# Editing a minibinder against a PIN domain-containing protein

The target is a PIN domain-containing protein from Verrucomicrobiota.

Target sequence: MVIYLDTSALIKLYLIESGSEELDQVVVSQDEPLPIWEIQEAELHNAFRLKVFRSEISEEAANQLAMNFRELKRKGFYYTPDLDRFELIPTFHQFSRHTQTLGCRTLDILHVVCAHLIEADTFISYDQRQCRLAEKIGLTVKTP

Starting binder sequence: QEEIILILRQALLELLRQLESLAKRWKRYRDSSDGGGTSKAARREVYREFWKLLKQVARVMQRLYEAEEPEERKREEV

Structure prediction before any mutation:
């Protein structure tokens, strides 16, 4: 089973937030690595830094969370999916036609594009715009 | 307060050491040339235990931040 977590879901694995317990149960129920591509990685690291800016965690905590992520990647709890890069922009253009009605931002669309291209069985996000786009595209969506 | 912070920092260091150890076990299970010799159940247990341990790290980090937070900041919700 391929489960795609956008950044709003991914960060809940590293922090205690609303929805974290329910998300943990979904992840713990399987024994396969999670797909992580460059966009998720970049957004996650920036999200840790934004939490420092907002005074939600210390700089020391953010650094430790970033190290935890890198170690999990090195140890194989994540994998980089074989993403068809020649289809990335054309698929983006197809999906972004929904922006006029859904208001999705570029990175929101890229998460859904990636989930589609890797044929994810489940798309997990807490961002309503991403979830609505994913539903329009025909992905199975969960917000635990 | 200073005593609680010391206890939490020590707990964090121990949890991080356990996390690293468990991650090494997971990697060995995945990289084993005798992958058929490691039961799927044993591998699943290490996987589940790892994610649970990661959450415990998160809980201790949150408690540590709250314990180190100045009183003035604790009263402001901006």
């Amino acid at each position: 089973m391929v489960i795609y977590l956008d950044t709003s879901a991914l960060i809940k694995l590293y922090l205690i937030e609303s929805g974290s317990e329910e998300l943990d149960q979904v992840v713990v129920s399987q024994d396969e690595p999670l797909p992580i591509w460059e966009i998720q990685e970049a957004e996650l690291h920036n999200a840790f830094r934004l939490k420092v800016f907002r005074s939600e965690i210390s700089e020391e905590a953010a650094n430790q969370l970033a190290m935890n992520f890198r170690e999990l990647k090195r140890k194989g709890f994540y994998y980089t999916p074989d993403l068809d890069r020649f289809e990335l922009i054309p698929t983006f253009h197809q999906f972004s036609r929904h922006t006029q009605t859904l208001g999705c931002r570029t990175l929101d669309i890229l998460h859904v594009v990636c989930a589609h291209l890797i044929e994810a069985d489940t798309f997990i996000s807490y961002d309503q715009r991403q979830c609505r786009l994913a539903e329009k595209i025909g992905l199975t969506v969960k917000t635990p | 307060q200073e005593e609680i912070i010391l206890i939490l920092r020590q707990a964090l260091l121990e949890l991080l050491r356990q996390l690293e150890s468990l991650a090494k076990r997971w990697k060995r299970y995945r990289d084993s040339s005798d992958g058929g010799g490691t039961s799927k159940a044993a591998r699943r247990e290490v996987y589940r235990e790892f994610w649970k341990l990661l959450k415990q790290v998160a809980r201790v980090m949150q408690r540590l931040y709250e314990a180190e937070e100045p009183e003035e900041r604790k009263r402001e919700e901006v």

Every structure and binding outcome described here is a computer prediction, not a laboratory measurement.

## Step 1: A23N and Y65F

The starting design is our first template, the best design so far, on which edits are made. Its A23, in helix 1, rests against target K75. Its Y65, in helix 2, hydrogen-bonds to the backbone of target S55 and lies along E56, I57 and S58.

Together the edits are predicted to be deleterious, and both are dropped. The variant cannot be placed reliably on the target. Asparagine may crowd the interface, or the tyrosine hydroxyl may be missed, but the pair does not separate these effects.

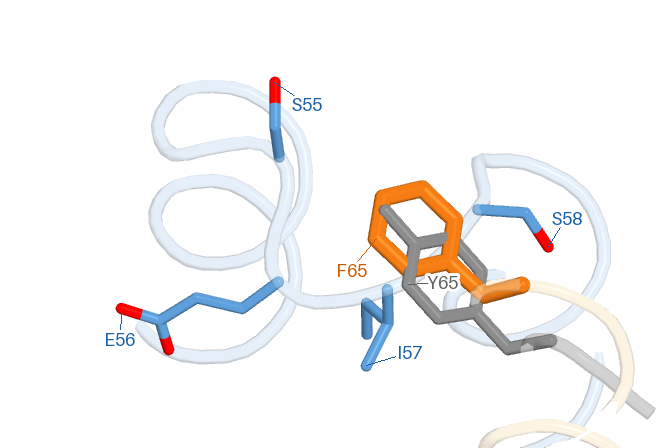
Y65F beside target S55, E56, I57 and S58, with the old side chain gray, the new one orange and target residues blue. Dashes in these pictures mark polar contacts in a single prediction; the description keeps to bonds found in a majority of the models.

## Step 2: W26Y

In helix 1, binder W26 touches target F77 and hydrogen-bonds to the backbone of G76.

With tyrosine, predicted binding is improved, and W26Y enters the template. Y26 keeps the F77 contact without the hydrogen bond. Binder Y47 trades target Q30 for V28, binder R30 leaves target G76, and binder R43 loses its hydrogen bond to the target D31 backbone. The smaller ring may let this end of the binder settle more comfortably.

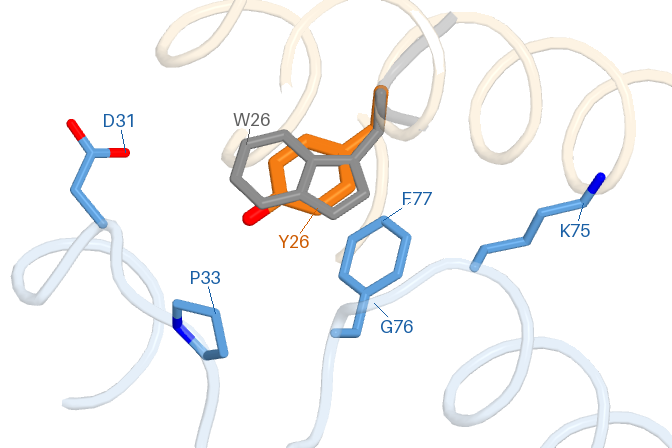
W26Y with target D31, P33, K75, G76 and F77.

## Step 3: K52L

Binder K52, in helix 2, makes no lasting contact with the target.

Predicted binding is weaker with leucine, so K52 stays. L52 does not engage the target either, but binder Y47 and R48 both lose target V28, and Y47 returns to target Q30. The cost may be indirect, through a shift in how the helix sits.

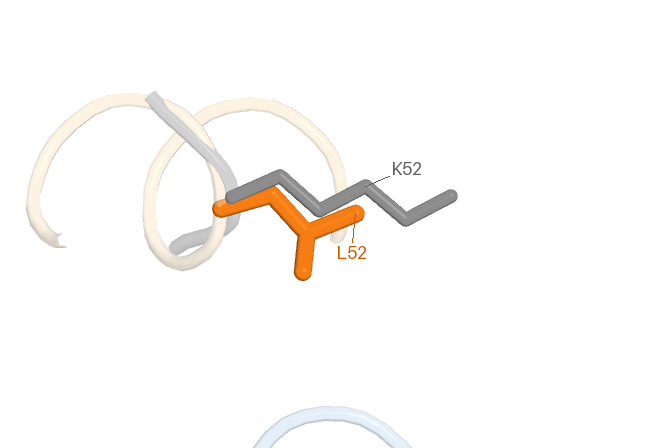
K52L, with no target residue near enough to draw.

## Step 4: A23G

Glycine removes the methyl group of binder A23, which sits against target K75.

The edit is predicted to be beneficial and joins W26Y in the template. G23 only grazes target K75 and F77, but binder E20 gains a salt bridge to K75, and binder L54 reaches target N68 and L72. Glycine usually destabilizes a helix, yet here the space it frees may allow a closer approach.

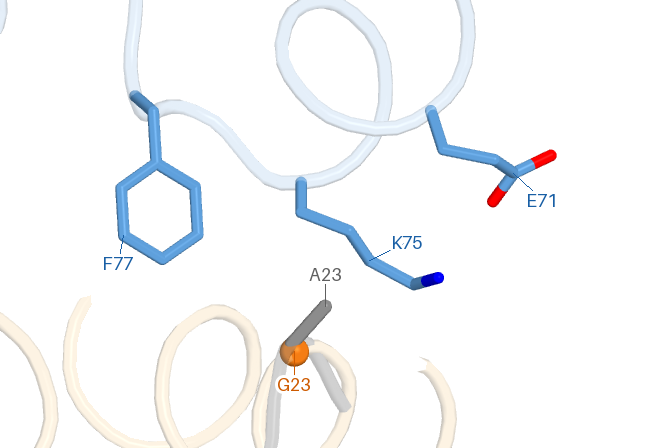
A23G near target E71, K75 and F77.

## Step 5: K55F

From helix 2, binder K55 hydrogen-bonds to the backbone of target K12, L13 and L15, leans on I16 and forms a salt bridge with D24.

Predicted binding is greatly reduced, and the template keeps lysine. F55 touches target I16, S20, E21 and D24, while binder L54 loses target N68 and binder A58 loses target L15. A phenyl ring has neither charge nor hydrogen-bond donors, and its packing apparently cannot replace them.

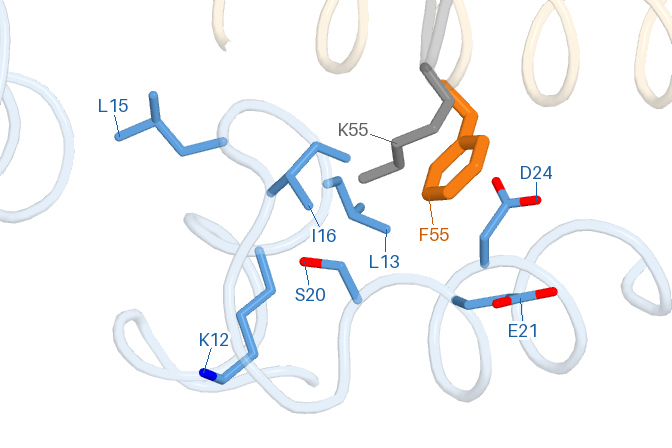
K55F among target K12, L13, L15, I16, S20, E21 and D24.

## Step 6: R44K

In the template, R44 of helix 2 lies against target D31 and forms a salt bridge with it.

Lysine is predicted to be neutral and is not adopted. K44 still touches D31 but lacks the salt bridge, which suggests that this ion pair contributes little.

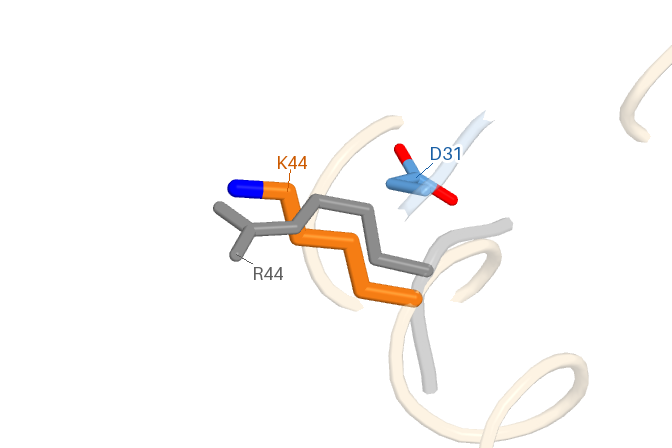
R44K next to target D31.

## Step 7: A58R

The small side chain of binder A58, in helix 2, nestles against target L15 and I16.

With arginine, predicted binding is far weaker, so alanine remains. No dependable bound arrangement emerges. A long, charged side chain probably cannot fit where a methyl group meets a hydrophobic surface.

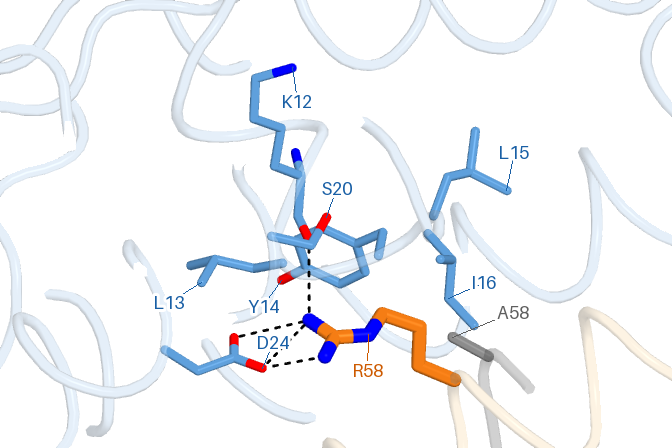
A58R with target L15, I16 and their surroundings.

## Step 8: Q56E

This edit puts a negative charge at binder Q56, a helix 2 residue with no consistent target partner.

Predicted binding is essentially unchanged, and the template stands. E56 has no regular partner either, so the added charge probably faces solvent.

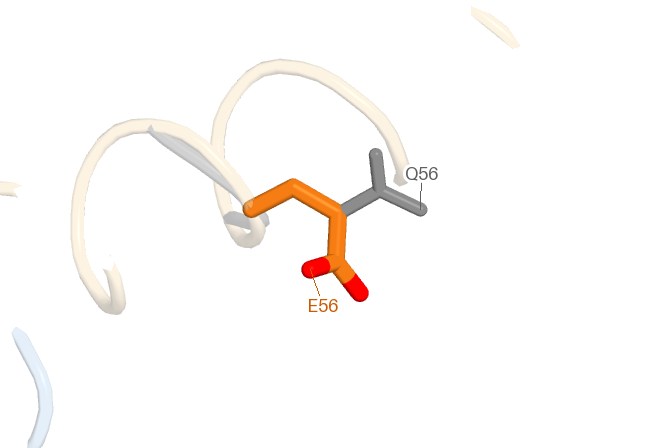
Q56E, with no target residue in drawing range.

## Step 9: L16A

Binder L16 reaches from helix 1 to target Q64.

Shortening it to alanine is predicted to be strongly deleterious, and the edit is discarded. The binder's position on the target becomes uncertain. Leucine may fill space that holds the interface together, or brace the binder's own helices.

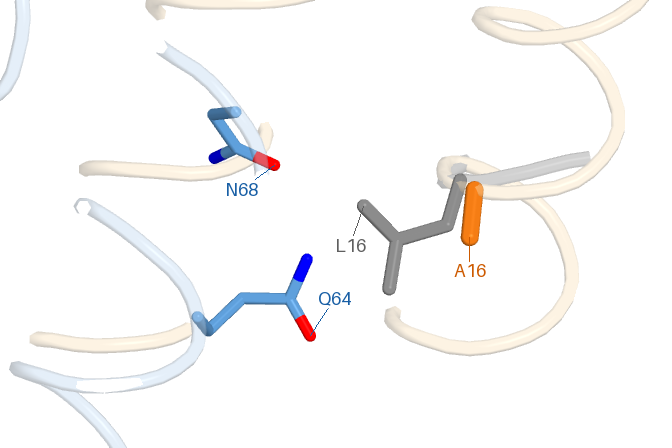
L16A opposite target Q64 and N68.

## Step 10: L16F

The same leucine, in contact with target Q64, now becomes a larger aromatic residue.

Predicted binding is reduced, though less than with alanine, and L16 is retained. F16 still meets Q64, so the contacts alone do not explain the loss. Taken together, the two substitutions suggest that this site needs hydrophobic bulk and prefers leucine's shape.

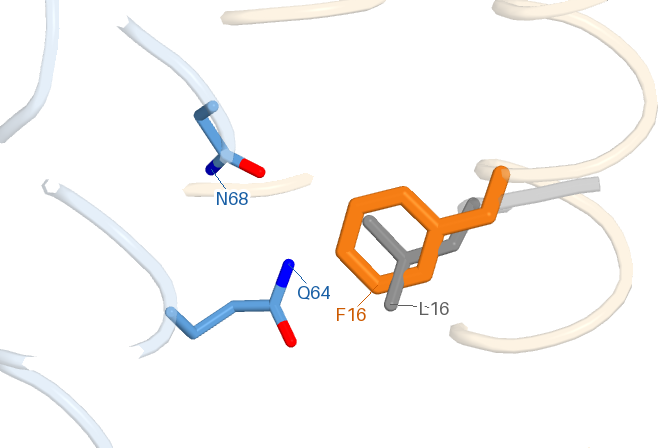
L16F opposite target Q64 and N68.

## Step 11: R43K

Near the start of helix 2, the template's R43 forms a salt bridge with target E32.

The swap leaves predicted binding about the same and is not carried forward. K43 has no persistent target contact. As at position 44, the salt bridge seems dispensable, perhaps because water competes for charges at the interface's edge.

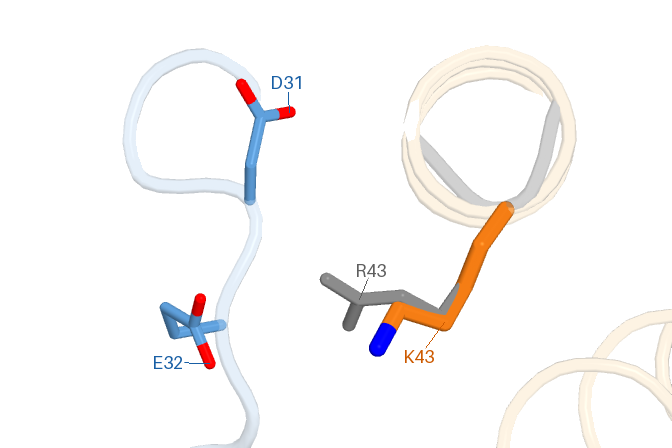
R43K near target D31 and E32.

## Step 12: K27Y

Binder K27, in helix 1, lies alongside target K75.

Tyrosine makes predicted binding much weaker, and the template is kept. Y27 still touches K75, while binder R30 loses contact with target P33. The rigid ring may displace this end of the helix, although the contact changes are modest for so large an effect.

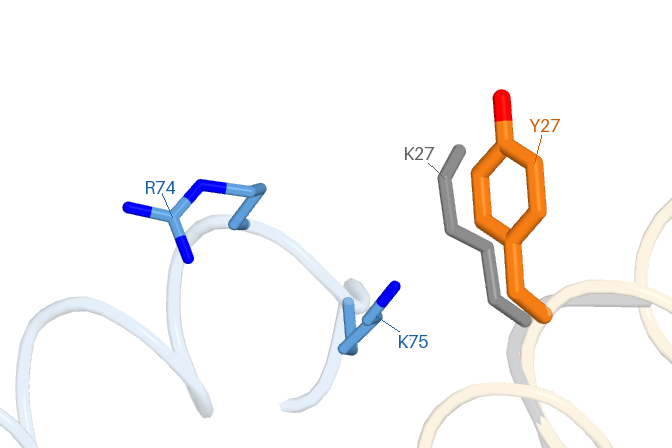
K27Y beside target R74 and K75.

## Step 13: K55R

Arginine preserves the charge of binder K55, which pairs with target D24, touches I16 and hydrogen-bonds to the backbone of K12, L13 and L15.

This edit is predicted to be neutral, so lysine stays. R55 retains those interactions except the bond to L13. Binder R59 gains a salt bridge to target E21, while binder L16 loses target Q64 and binder L54 loses target Y14 and N68. The contrast with phenylalanine suggests that the site needs a positively charged hydrogen-bond donor.

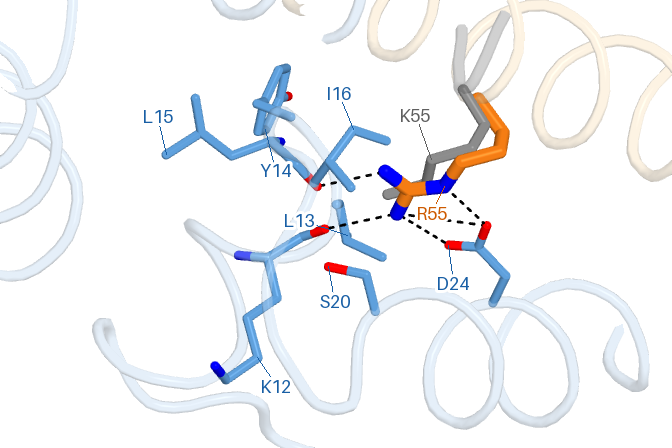
K55R among target K12, L13, Y14, L15, I16, S20 and D24.

## Step 14: Y47H and K55L

In helix 2, binder Y47 hydrogen-bonds to the backbone of target V27 and E32 and contacts D31, E32 and F77. Binder K55 holds its polar network with target D24 and the nearby backbone.

Predicted binding is sharply reduced, and neither edit is kept. The modelled complex is too uncertain to read contacts from. Leucine cannot make lysine's polar bonds, and histidine has less reach than tyrosine, so either or both may be responsible.

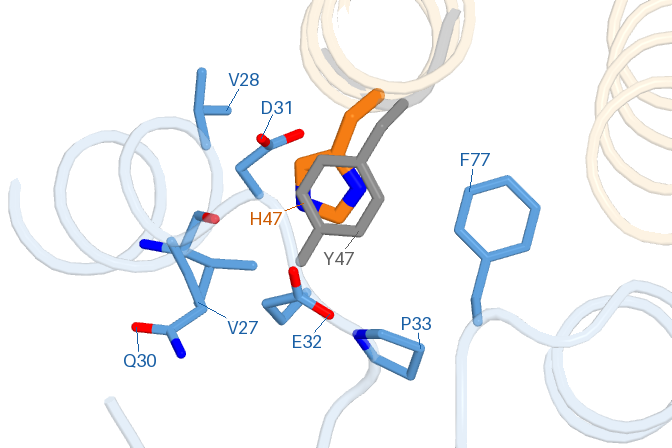
Y47H, with the variant overlaid on the template's pose, near target V27, V28, D31, E32 and F77.

## Step 15: L6A and R48E

Binder L6, in helix 1, has no stable target contact, whereas binder R48, in helix 2, touches target V28.

The pair is predicted to be deleterious and is set aside. A6 remains unengaged and E48 still touches V28, so the contacts offer no explanation. Glutamate may be repelled by target D24, D31 and E32, or alanine may loosen the binder's own packing.

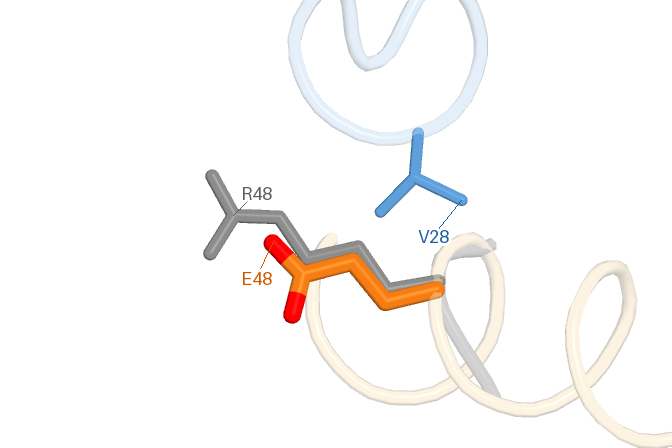
R48E beside target V28.

## Step 16: Q62I

Binder Q62, in helix 2, rests on target I16.

Predicted binding is weaker with isoleucine, and glutamine stays. I62 touches the same residue, leaving the cause unclear. Its β-branched shape may suit this helical site poorly, even opposite a hydrophobic partner.

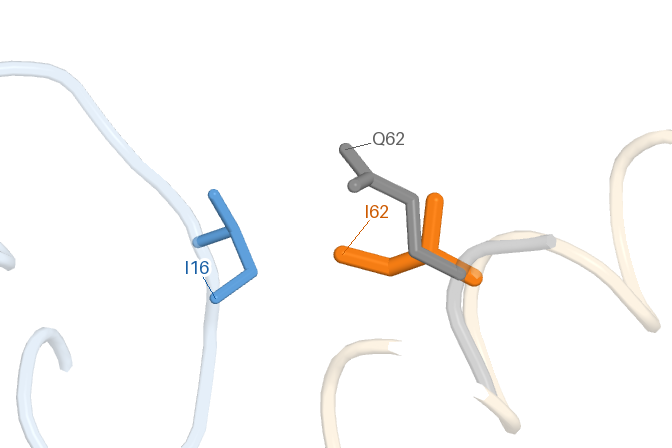
Q62I against target I16.

## Step 17: V46A and E69Q

Neither binder V46, in helix 2, nor binder E69, in a loop, maintains contact with the target.

With both edits, predicted binding is stronger, and they enter the template. A46 and Q69 also lack lasting target partners, so contacts do not account for the gain. Alanine favors helices more than valine does, and removing a negative charge may help against an acidic target, but neither edit is tested alone.

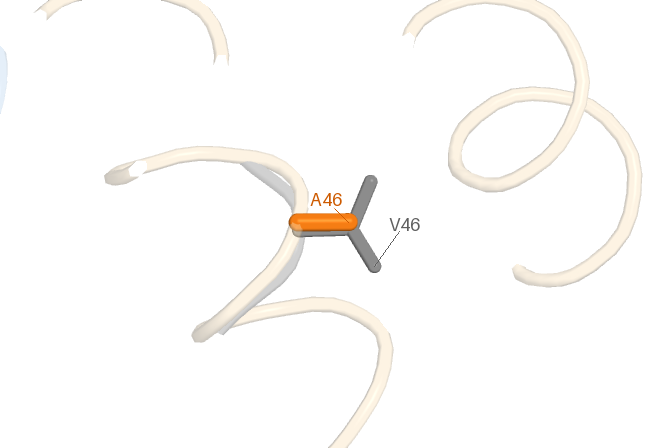
V46A, with no target residue close enough to show.

## The resulting design

The best design overall carries A23G, W26Y, V46A and E69Q. Its predicted binding is far stronger than that of the starting design, and its interface is modelled with confidence.

Final binder sequence: QEEIILILRQALLELLRQLESLGKRYKRYRDSSDGGGTSKAARREAYREFWKLLKQVARVMQRLYEAEQPEERKREEV

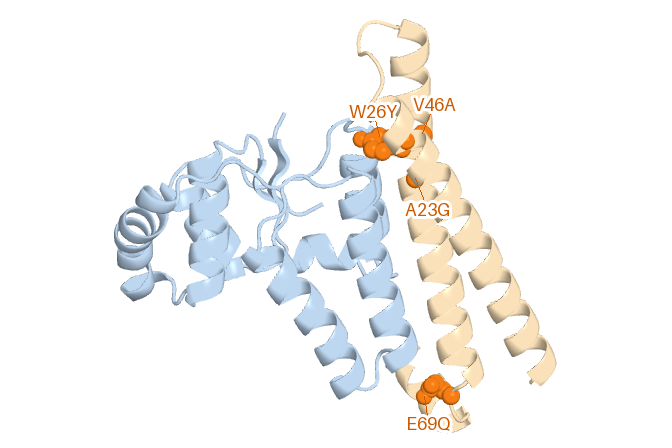
The whole final complex, with the target pale blue, the binder pale orange and the side chains that differ from the start as orange spheres.

## What this target wants from a binder

The predictions favor an interface carried mainly by helix 2. Binder F50, W51 and L54 cover a hydrophobic patch that includes target Y14, L72 and F77, and binder M61 meets target A61, Q64 and L65. None of these binder residues is edited, so their importance is inferred from contacts. On either side, binder Y47 and Y65 combine ring packing with hydrogen bonds to the target backbone, and each is replaced only within a pair of edits predicted to be deleterious.

The clearest predicted preferences in the binder are a positively charged donor, lysine or arginine, at 55, a small side chain at 58, and leucine at 16. Near target K75 and F77, the predictions favor reduced bulk, with glycine at binder position 23 and tyrosine at 26. They also favor A46 and Q69 together, and tolerate lysine at 43 or 44 and glutamate at 56.

The predictions argue against phenylalanine at 55, arginine at 58, alanine at 16 and tyrosine at 27 most strongly. They also disfavor phenylalanine at 16, leucine at 52 and isoleucine at 62, so adding hydrophobic or aromatic surface is not by itself expected to improve binding to this target.